The target is a DUF6922 domain-containing protein from Bacillota.

Target sequence: MKKTIPERFKIYFWDVNIDEIDLEKHKRFVIERILNYGDHQALFWLKENYDETMIKEAVKKSRNLTRKTARFWQAYFNLSEEEMRCFTKF

Starting nanobody, numbered sequentially along the chain: QVQLQESGGGLVQAGGSLRLSCAASGTIDSIDIMGWYRQAPGKERELVAGISSDGGAGYADSVKGRFTISRDNAKNTVYLQMNSLKPEDTAVYYCAVVTVSRGPFVERYLYWGQGTQVTVSS

All structures and outcomes described here come from computational prediction, and none has been checked by experiment.

The first mutant, Gly103→Leu in the nanobody's CDR3, scores about level with the starting design, which remains the reference. The glycine only grazes target Lys68, and the leucine finds no lasting partner. Elsewhere in the loop, Phe105, Val106 and Arg108 lose their packing against target Phe72, Lys68 and Asp39, respectively, which suggests that these contacts count for little at this stage.

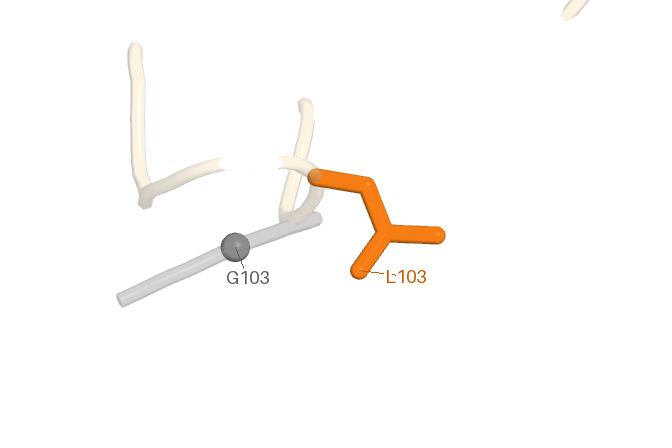
Gly103→Leu, with no target residue near enough to draw; close-ups show the old side chain in gray, the new one in orange and target residues in blue. Dashes in these pictures mark polar contacts in a single prediction; some don't hold up in repeat predictions, and the text doesn't count them.

Gly58→Ser/Arg102→Thr is predicted to impair binding severely. Gly58 in CDR2 lies lightly against target Trp14 and Asp15, and Arg102 in CDR3 brushes target Lys68. The mutant cannot be placed reliably on the target. Even a serine might crowd a spot where glycine fits, but the pair does not tell us which substitution is responsible.

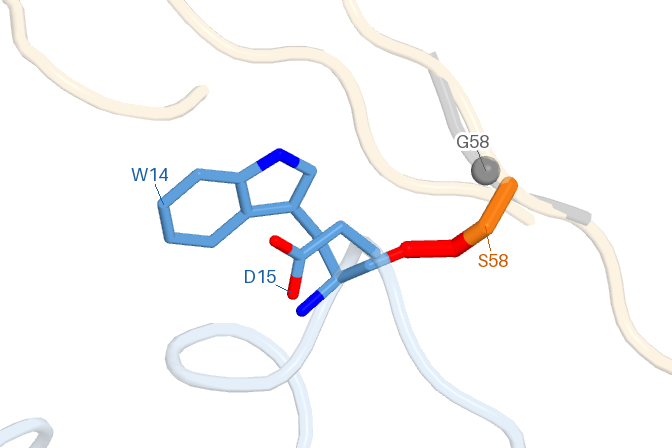
Gly58→Ser beside target Trp14 and Asp15.

Ser52→Phe/Leu110→Arg scores far below the reference and gives no dependable complex. Ser52 in CDR2 rests on target Trp14, while Leu110 in CDR3 skims target Arg8, Ile11, Tyr12 and Asp39. A phenyl ring may be too bulky for the first site, or a positive charge unwelcome near the target's arginine at the second.

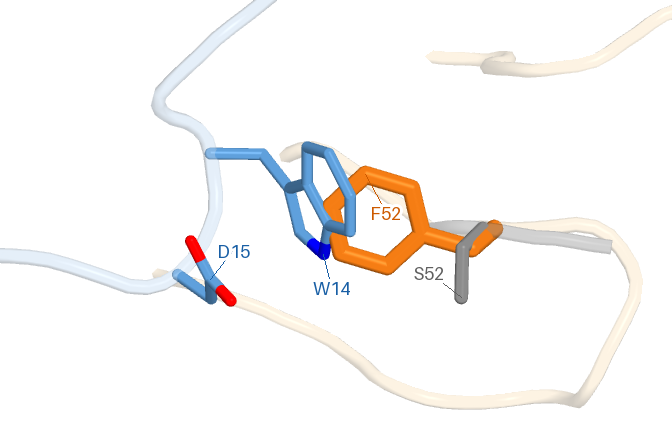
Ser52→Phe laid onto the reference pose, with target Trp14 and Asp15.

With Phe105→Pro, predicted binding is essentially unchanged, and the substitution is not kept. The phenylalanine packs against target Phe72, which the proline only just reaches, while the nanobody's framework Tyr37 gains packing on target Glu7. Pairing the two phenyl rings is apparently dispensable here.

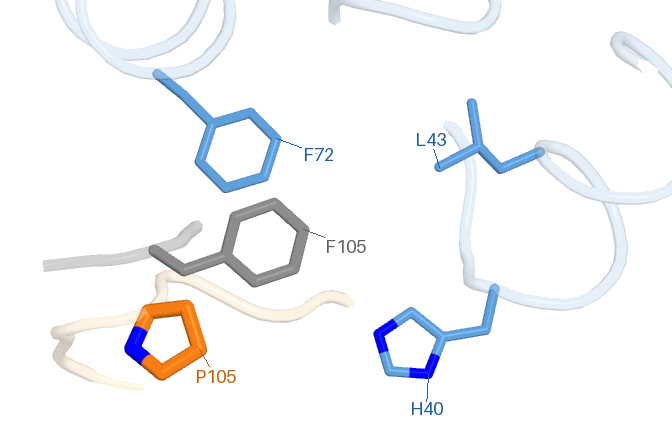
Phe105→Pro near target His40, Leu43 and Phe72.

Ala57→Leu/Leu110→Tyr is expected to hurt badly. Ala57 in CDR2 sits at the edge of target Trp14, and Leu110 is loosely surrounded by target Arg8, Ile11, Tyr12 and Asp39. With both enlarged, the docking becomes uncertain, perhaps because one or both sites lack room.

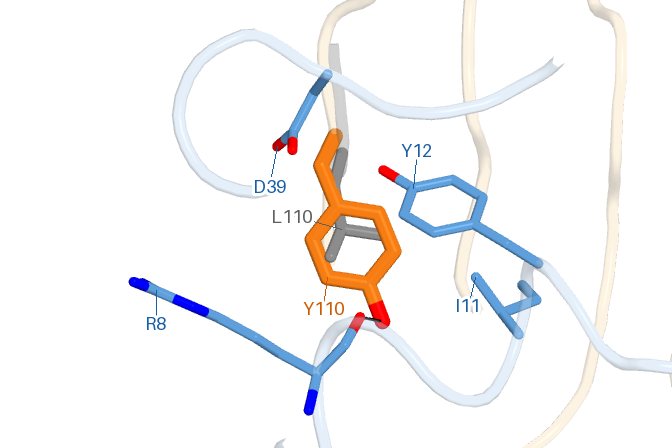
Leu110→Tyr among target Arg8, Ile11, Tyr12 and Asp39.

On its own, Val98→Arg is predicted to diminish binding sharply. This CDR3 valine packs against target Ile11 and Tyr12, and the arginine version has no convincing binding mode. The likely reason is that a long, charged side chain needs water or a polar partner, and fits poorly where a compact one covers a hydrophobic patch.

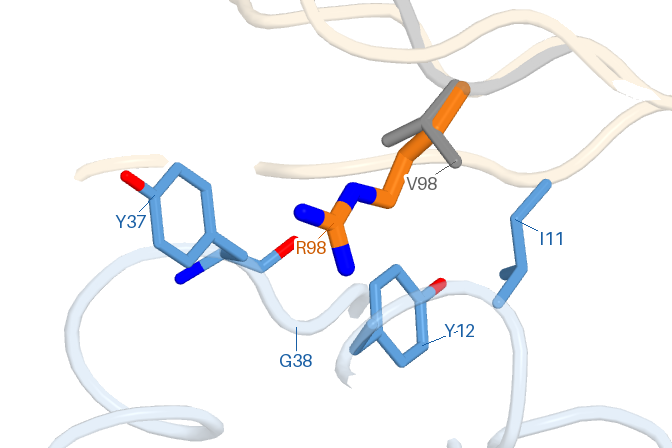
Val98→Arg laid onto the reference pose, with target Ile11, Tyr12, Tyr37 and Gly38.

Ala96→Gly/Leu110→Phe scores below the reference. Position 96, at the base of CDR3, makes only glancing contact with target Ile11 as either residue. Phe110 packs on target Arg8 and Ile11 more closely than the leucine does, so the contacts do not account for the decline. Either the ring's bulk or a more flexible loop base could be involved.

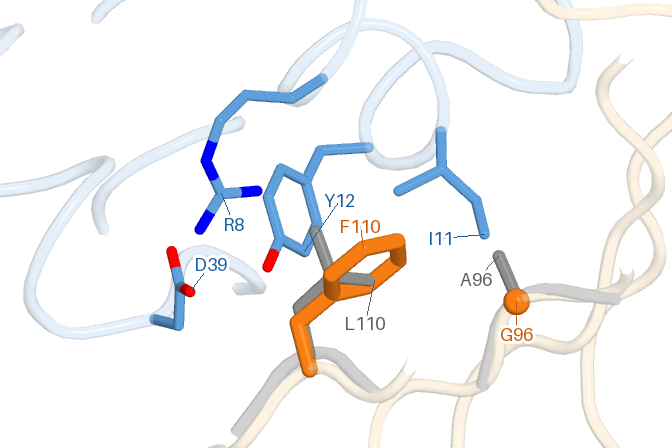
Leu110→Phe and Ala96→Gly, with target Arg8, Ile11, Tyr12 and Asp39.

For Ile33→Lys/Phe105→Leu, the prediction is a large loss of binding, with no well-defined complex. Ile33 in CDR1 nestles among target Ile11, Tyr12, Trp14 and Tyr37, and Phe105 lies on target Phe72. Since position 105 tolerates proline, I suspect the charge introduced into that hydrophobic cluster, although the lysine is not tested alone.

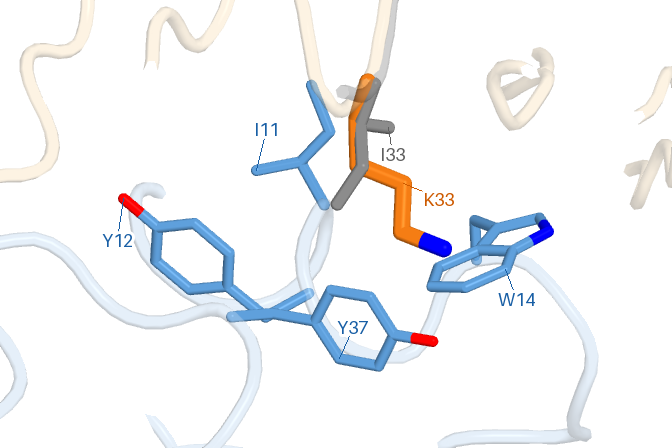
Ile33→Lys laid onto the reference pose, with target Ile11, Tyr12, Trp14 and Tyr37.

Tyr109→Ile makes no real difference to predicted binding and is set aside. The CDR3 tyrosine has only a marginal contact with target Asp39, and the isoleucine has no consistent one, as one would expect of a peripheral position.

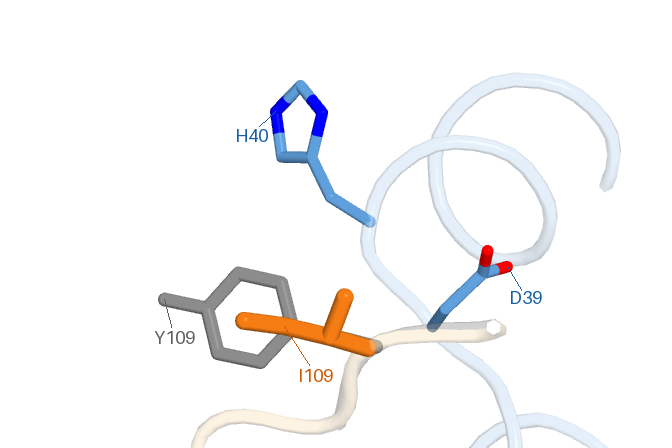
Tyr109→Ile near target Asp39 and His40.

Gly58→Arg scores far below the reference. One might expect arginine to pair with target Asp15, which the glycine lightly touches along with Trp14, but the nanobody no longer docks with any certainty. Together with the serine-containing mutant, this suggests that the target loop passes too close to allow a side chain.

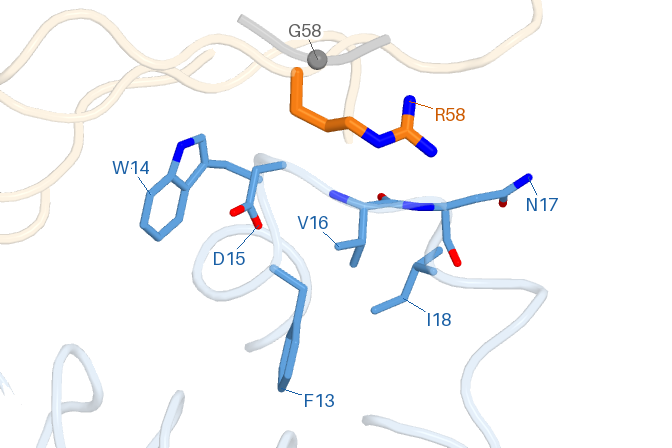
Gly58→Arg beside target Phe13, Trp14, Asp15, Val16, Asn17 and Ile18.

Val106→Pro is predicted to improve binding, and this mutant becomes the reference. The valine in CDR3 packs only on target Lys68, whereas the proline lies against both Lys68 and Phe72. Its ring offers a compact nonpolar face to the lysine's aliphatic stem and the phenyl group, and it may also steady the loop.

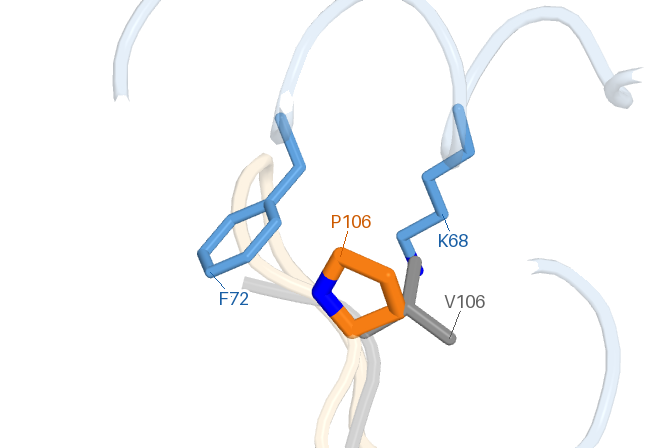
Val106→Pro with target Lys68 and Phe72.

Gly56→Arg, made on the Pro106 design, is predicted to boost binding and is carried forward too. The CDR2 glycine offers only a backbone hydrogen bond to target Trp14. Arginine keeps that bond, packs against the tryptophan and forms a salt bridge with target Asp15. It appears to have the room here that it lacks at position 58, so both its long stem and its charged tip find partners.

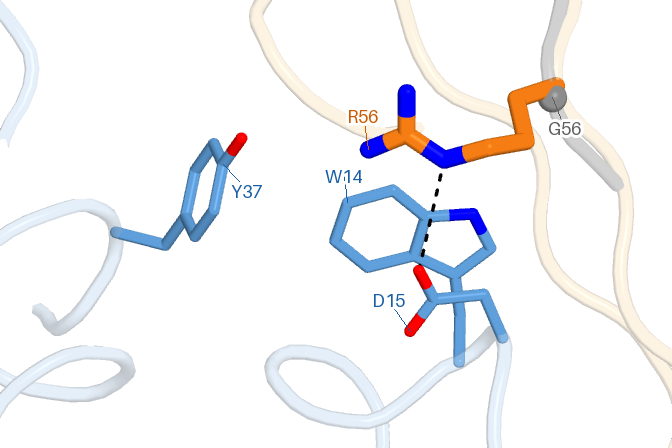
Gly56→Arg with target Trp14, Asp15 and Tyr37.

Arg56→Gly/Gly58→Ala is expected to hurt severely, and the binding mode becomes unresolved. The reversion removes the side chain that engages target Trp14 and Asp15, but the previous reference docks with Gly56 and differs from this mutant only at position 58. That singles out the alanine: even a methyl group seems too much so close to those target residues.

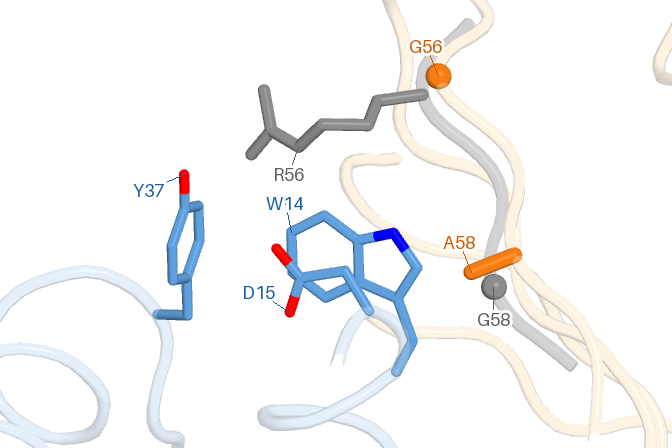
Arg56→Gly and Gly58→Ala, with target Trp14, Asp15 and Tyr37.

Phe105→Pro, now in the Arg56/Pro106 background, scores below the reference. Both residues pack on target Phe72, so the contacts offer no explanation. The same substitution is neutral in the starting design, and the difference may lie in how consecutive prolines constrain the loop.

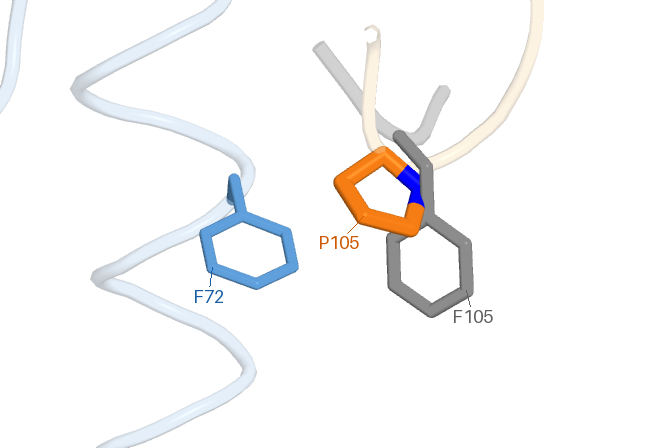
Phe105→Pro against target Phe72.

Ile33→Val/Ile51→Pro is predicted to impair binding greatly, leaving no trustworthy model of the complex. Valine trims the side chain that fits among target Ile11, Tyr12, Trp14 and Tyr37. Ile51 has little contact with target Trp14, but a proline there could distort the strand leading into CDR2. The two effects cannot be separated.

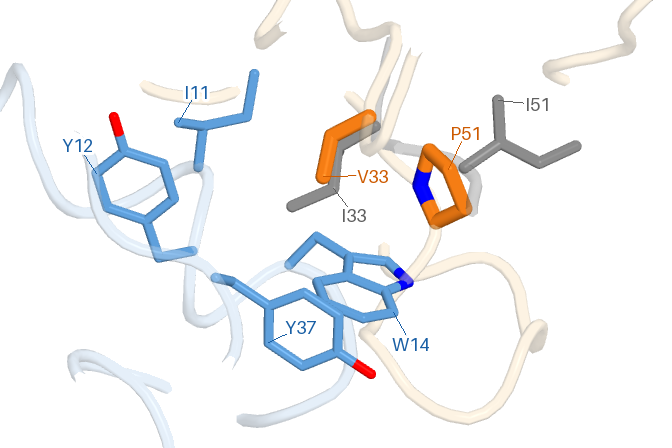
Ile33→Val and Ile51→Pro laid onto the reference pose, with target Ile11, Tyr12, Trp14 and Tyr37.

Gly50→Gln/Arg56→Leu also scores far below the reference and lacks a reliable docking. Leucine cannot replace the arginine's salt bridge to target Asp15, and glutamine adds bulk where Gly50 skirts target Trp14. Earlier designs dock without that salt bridge, so crowding at position 50 is plausible but unproven.

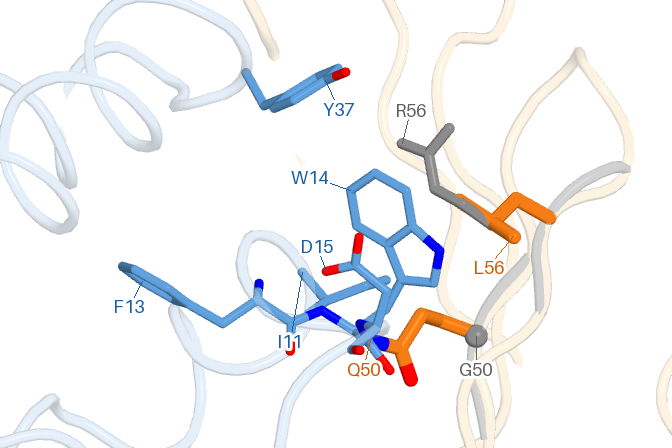
Arg56→Leu and Gly50→Gln laid onto the reference pose, with target Ile11, Phe13, Trp14, Asp15 and Tyr37.

Ser52→Tyr is predicted to diminish binding. The tyrosine keeps the serine's packing on target Trp14 and extends it to target Tyr37, but the nanobody's Arg56 loses its salt bridge to target Asp15. A large ring here may disturb its neighbor in CDR2, and the earlier Phe52 mutant is consistent with a preference for something small.

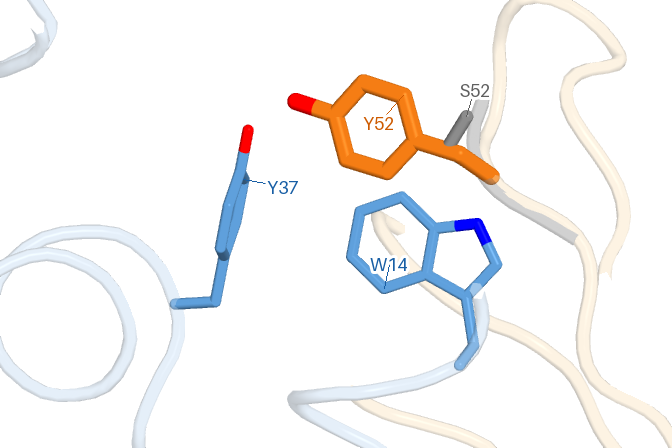
Ser52→Tyr with target Trp14 and Tyr37.

Val100→Thr/Phe105→Pro scores above the reference and takes its place. Val100 in CDR3 just reaches target Lys68, the threonine has no persistent target contact, and Pro105 packs on target Phe72 as the phenylalanine does. Because Pro105 alone is unfavorable in this background, Thr100 makes the difference, at least alongside that proline. The contacts do not show why, though a hydroxyl might suit the loop's shape or its exposure to water.

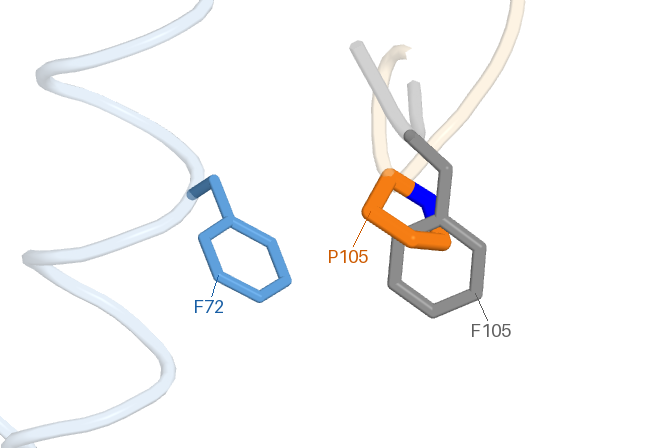
Phe105→Pro against target Phe72.

Leu110→Tyr, added to this new reference, is expected to hurt. In place of the leucine's loose contacts, tyrosine packs on target Arg8, Ile11 and Tyr12 and hydrogen-bonds to the Arg8 backbone, while the nanobody's Tyr37 gains packing on target Glu7. These additions do not explain the decline. Every mutant with a larger residue at position 110 fares worse, so the closer fit may come with strain.

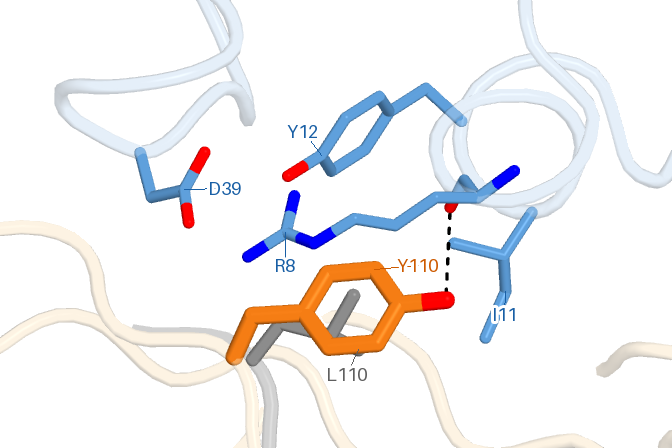
Leu110→Tyr among target Arg8, Ile11, Tyr12 and Asp39.

The best design overall carries Gly56→Arg/Val100→Thr/Phe105→Pro/Val106→Pro. It scores far above the starting nanobody, and its interface is predicted with confidence.

Final sequence: QVQLQESGGGLVQAGGSLRLSCAASGTIDSIDIMGWYRQAPGKERELVAGISSDGRAGYADSVKGRFTISRDNAKNTVYLQMNSLKPEDTAVYYCAVVTTSRGPPPERYLYWGQGTQVTVSS

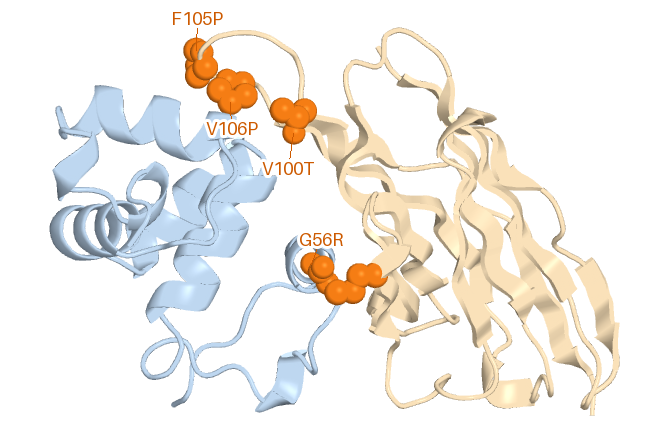
The final complex, with the target in pale blue, the nanobody in pale orange and the side chains that differ from the start as orange spheres.

The predictions favor a binder that covers the target's Ile11, Tyr12, Trp14 and Tyr37 with compact hydrophobic side chains, here Ile33 and Val98. The framework contributes as well, although it is never varied: Leu47 packs on target Lys10 and Ile11, and the nanobody's Tyr37 hydrogen-bonds to the backbone of target Glu7, Arg8 and Ile11. Beside target Trp14 and Asp15, the preferred arrangement is glycine at 58, a small residue at 52, and arginine at 56 for the salt bridge, despite its proximity to target Arg33.

In CDR3, the models favor proline at 106 against target Lys68, and proline at 105 against target Phe72 when Thr100 accompanies it. Polar side chains complete this edge, with Glu107 hydrogen-bonding to target His40, and Arg108 to target Thr69 and the backbone of Asn36. The predictions argue against any side chain at 58, a charge at 98 and probably at 33, and aromatic bulk at 52 or 110, even where that bulk adds contacts.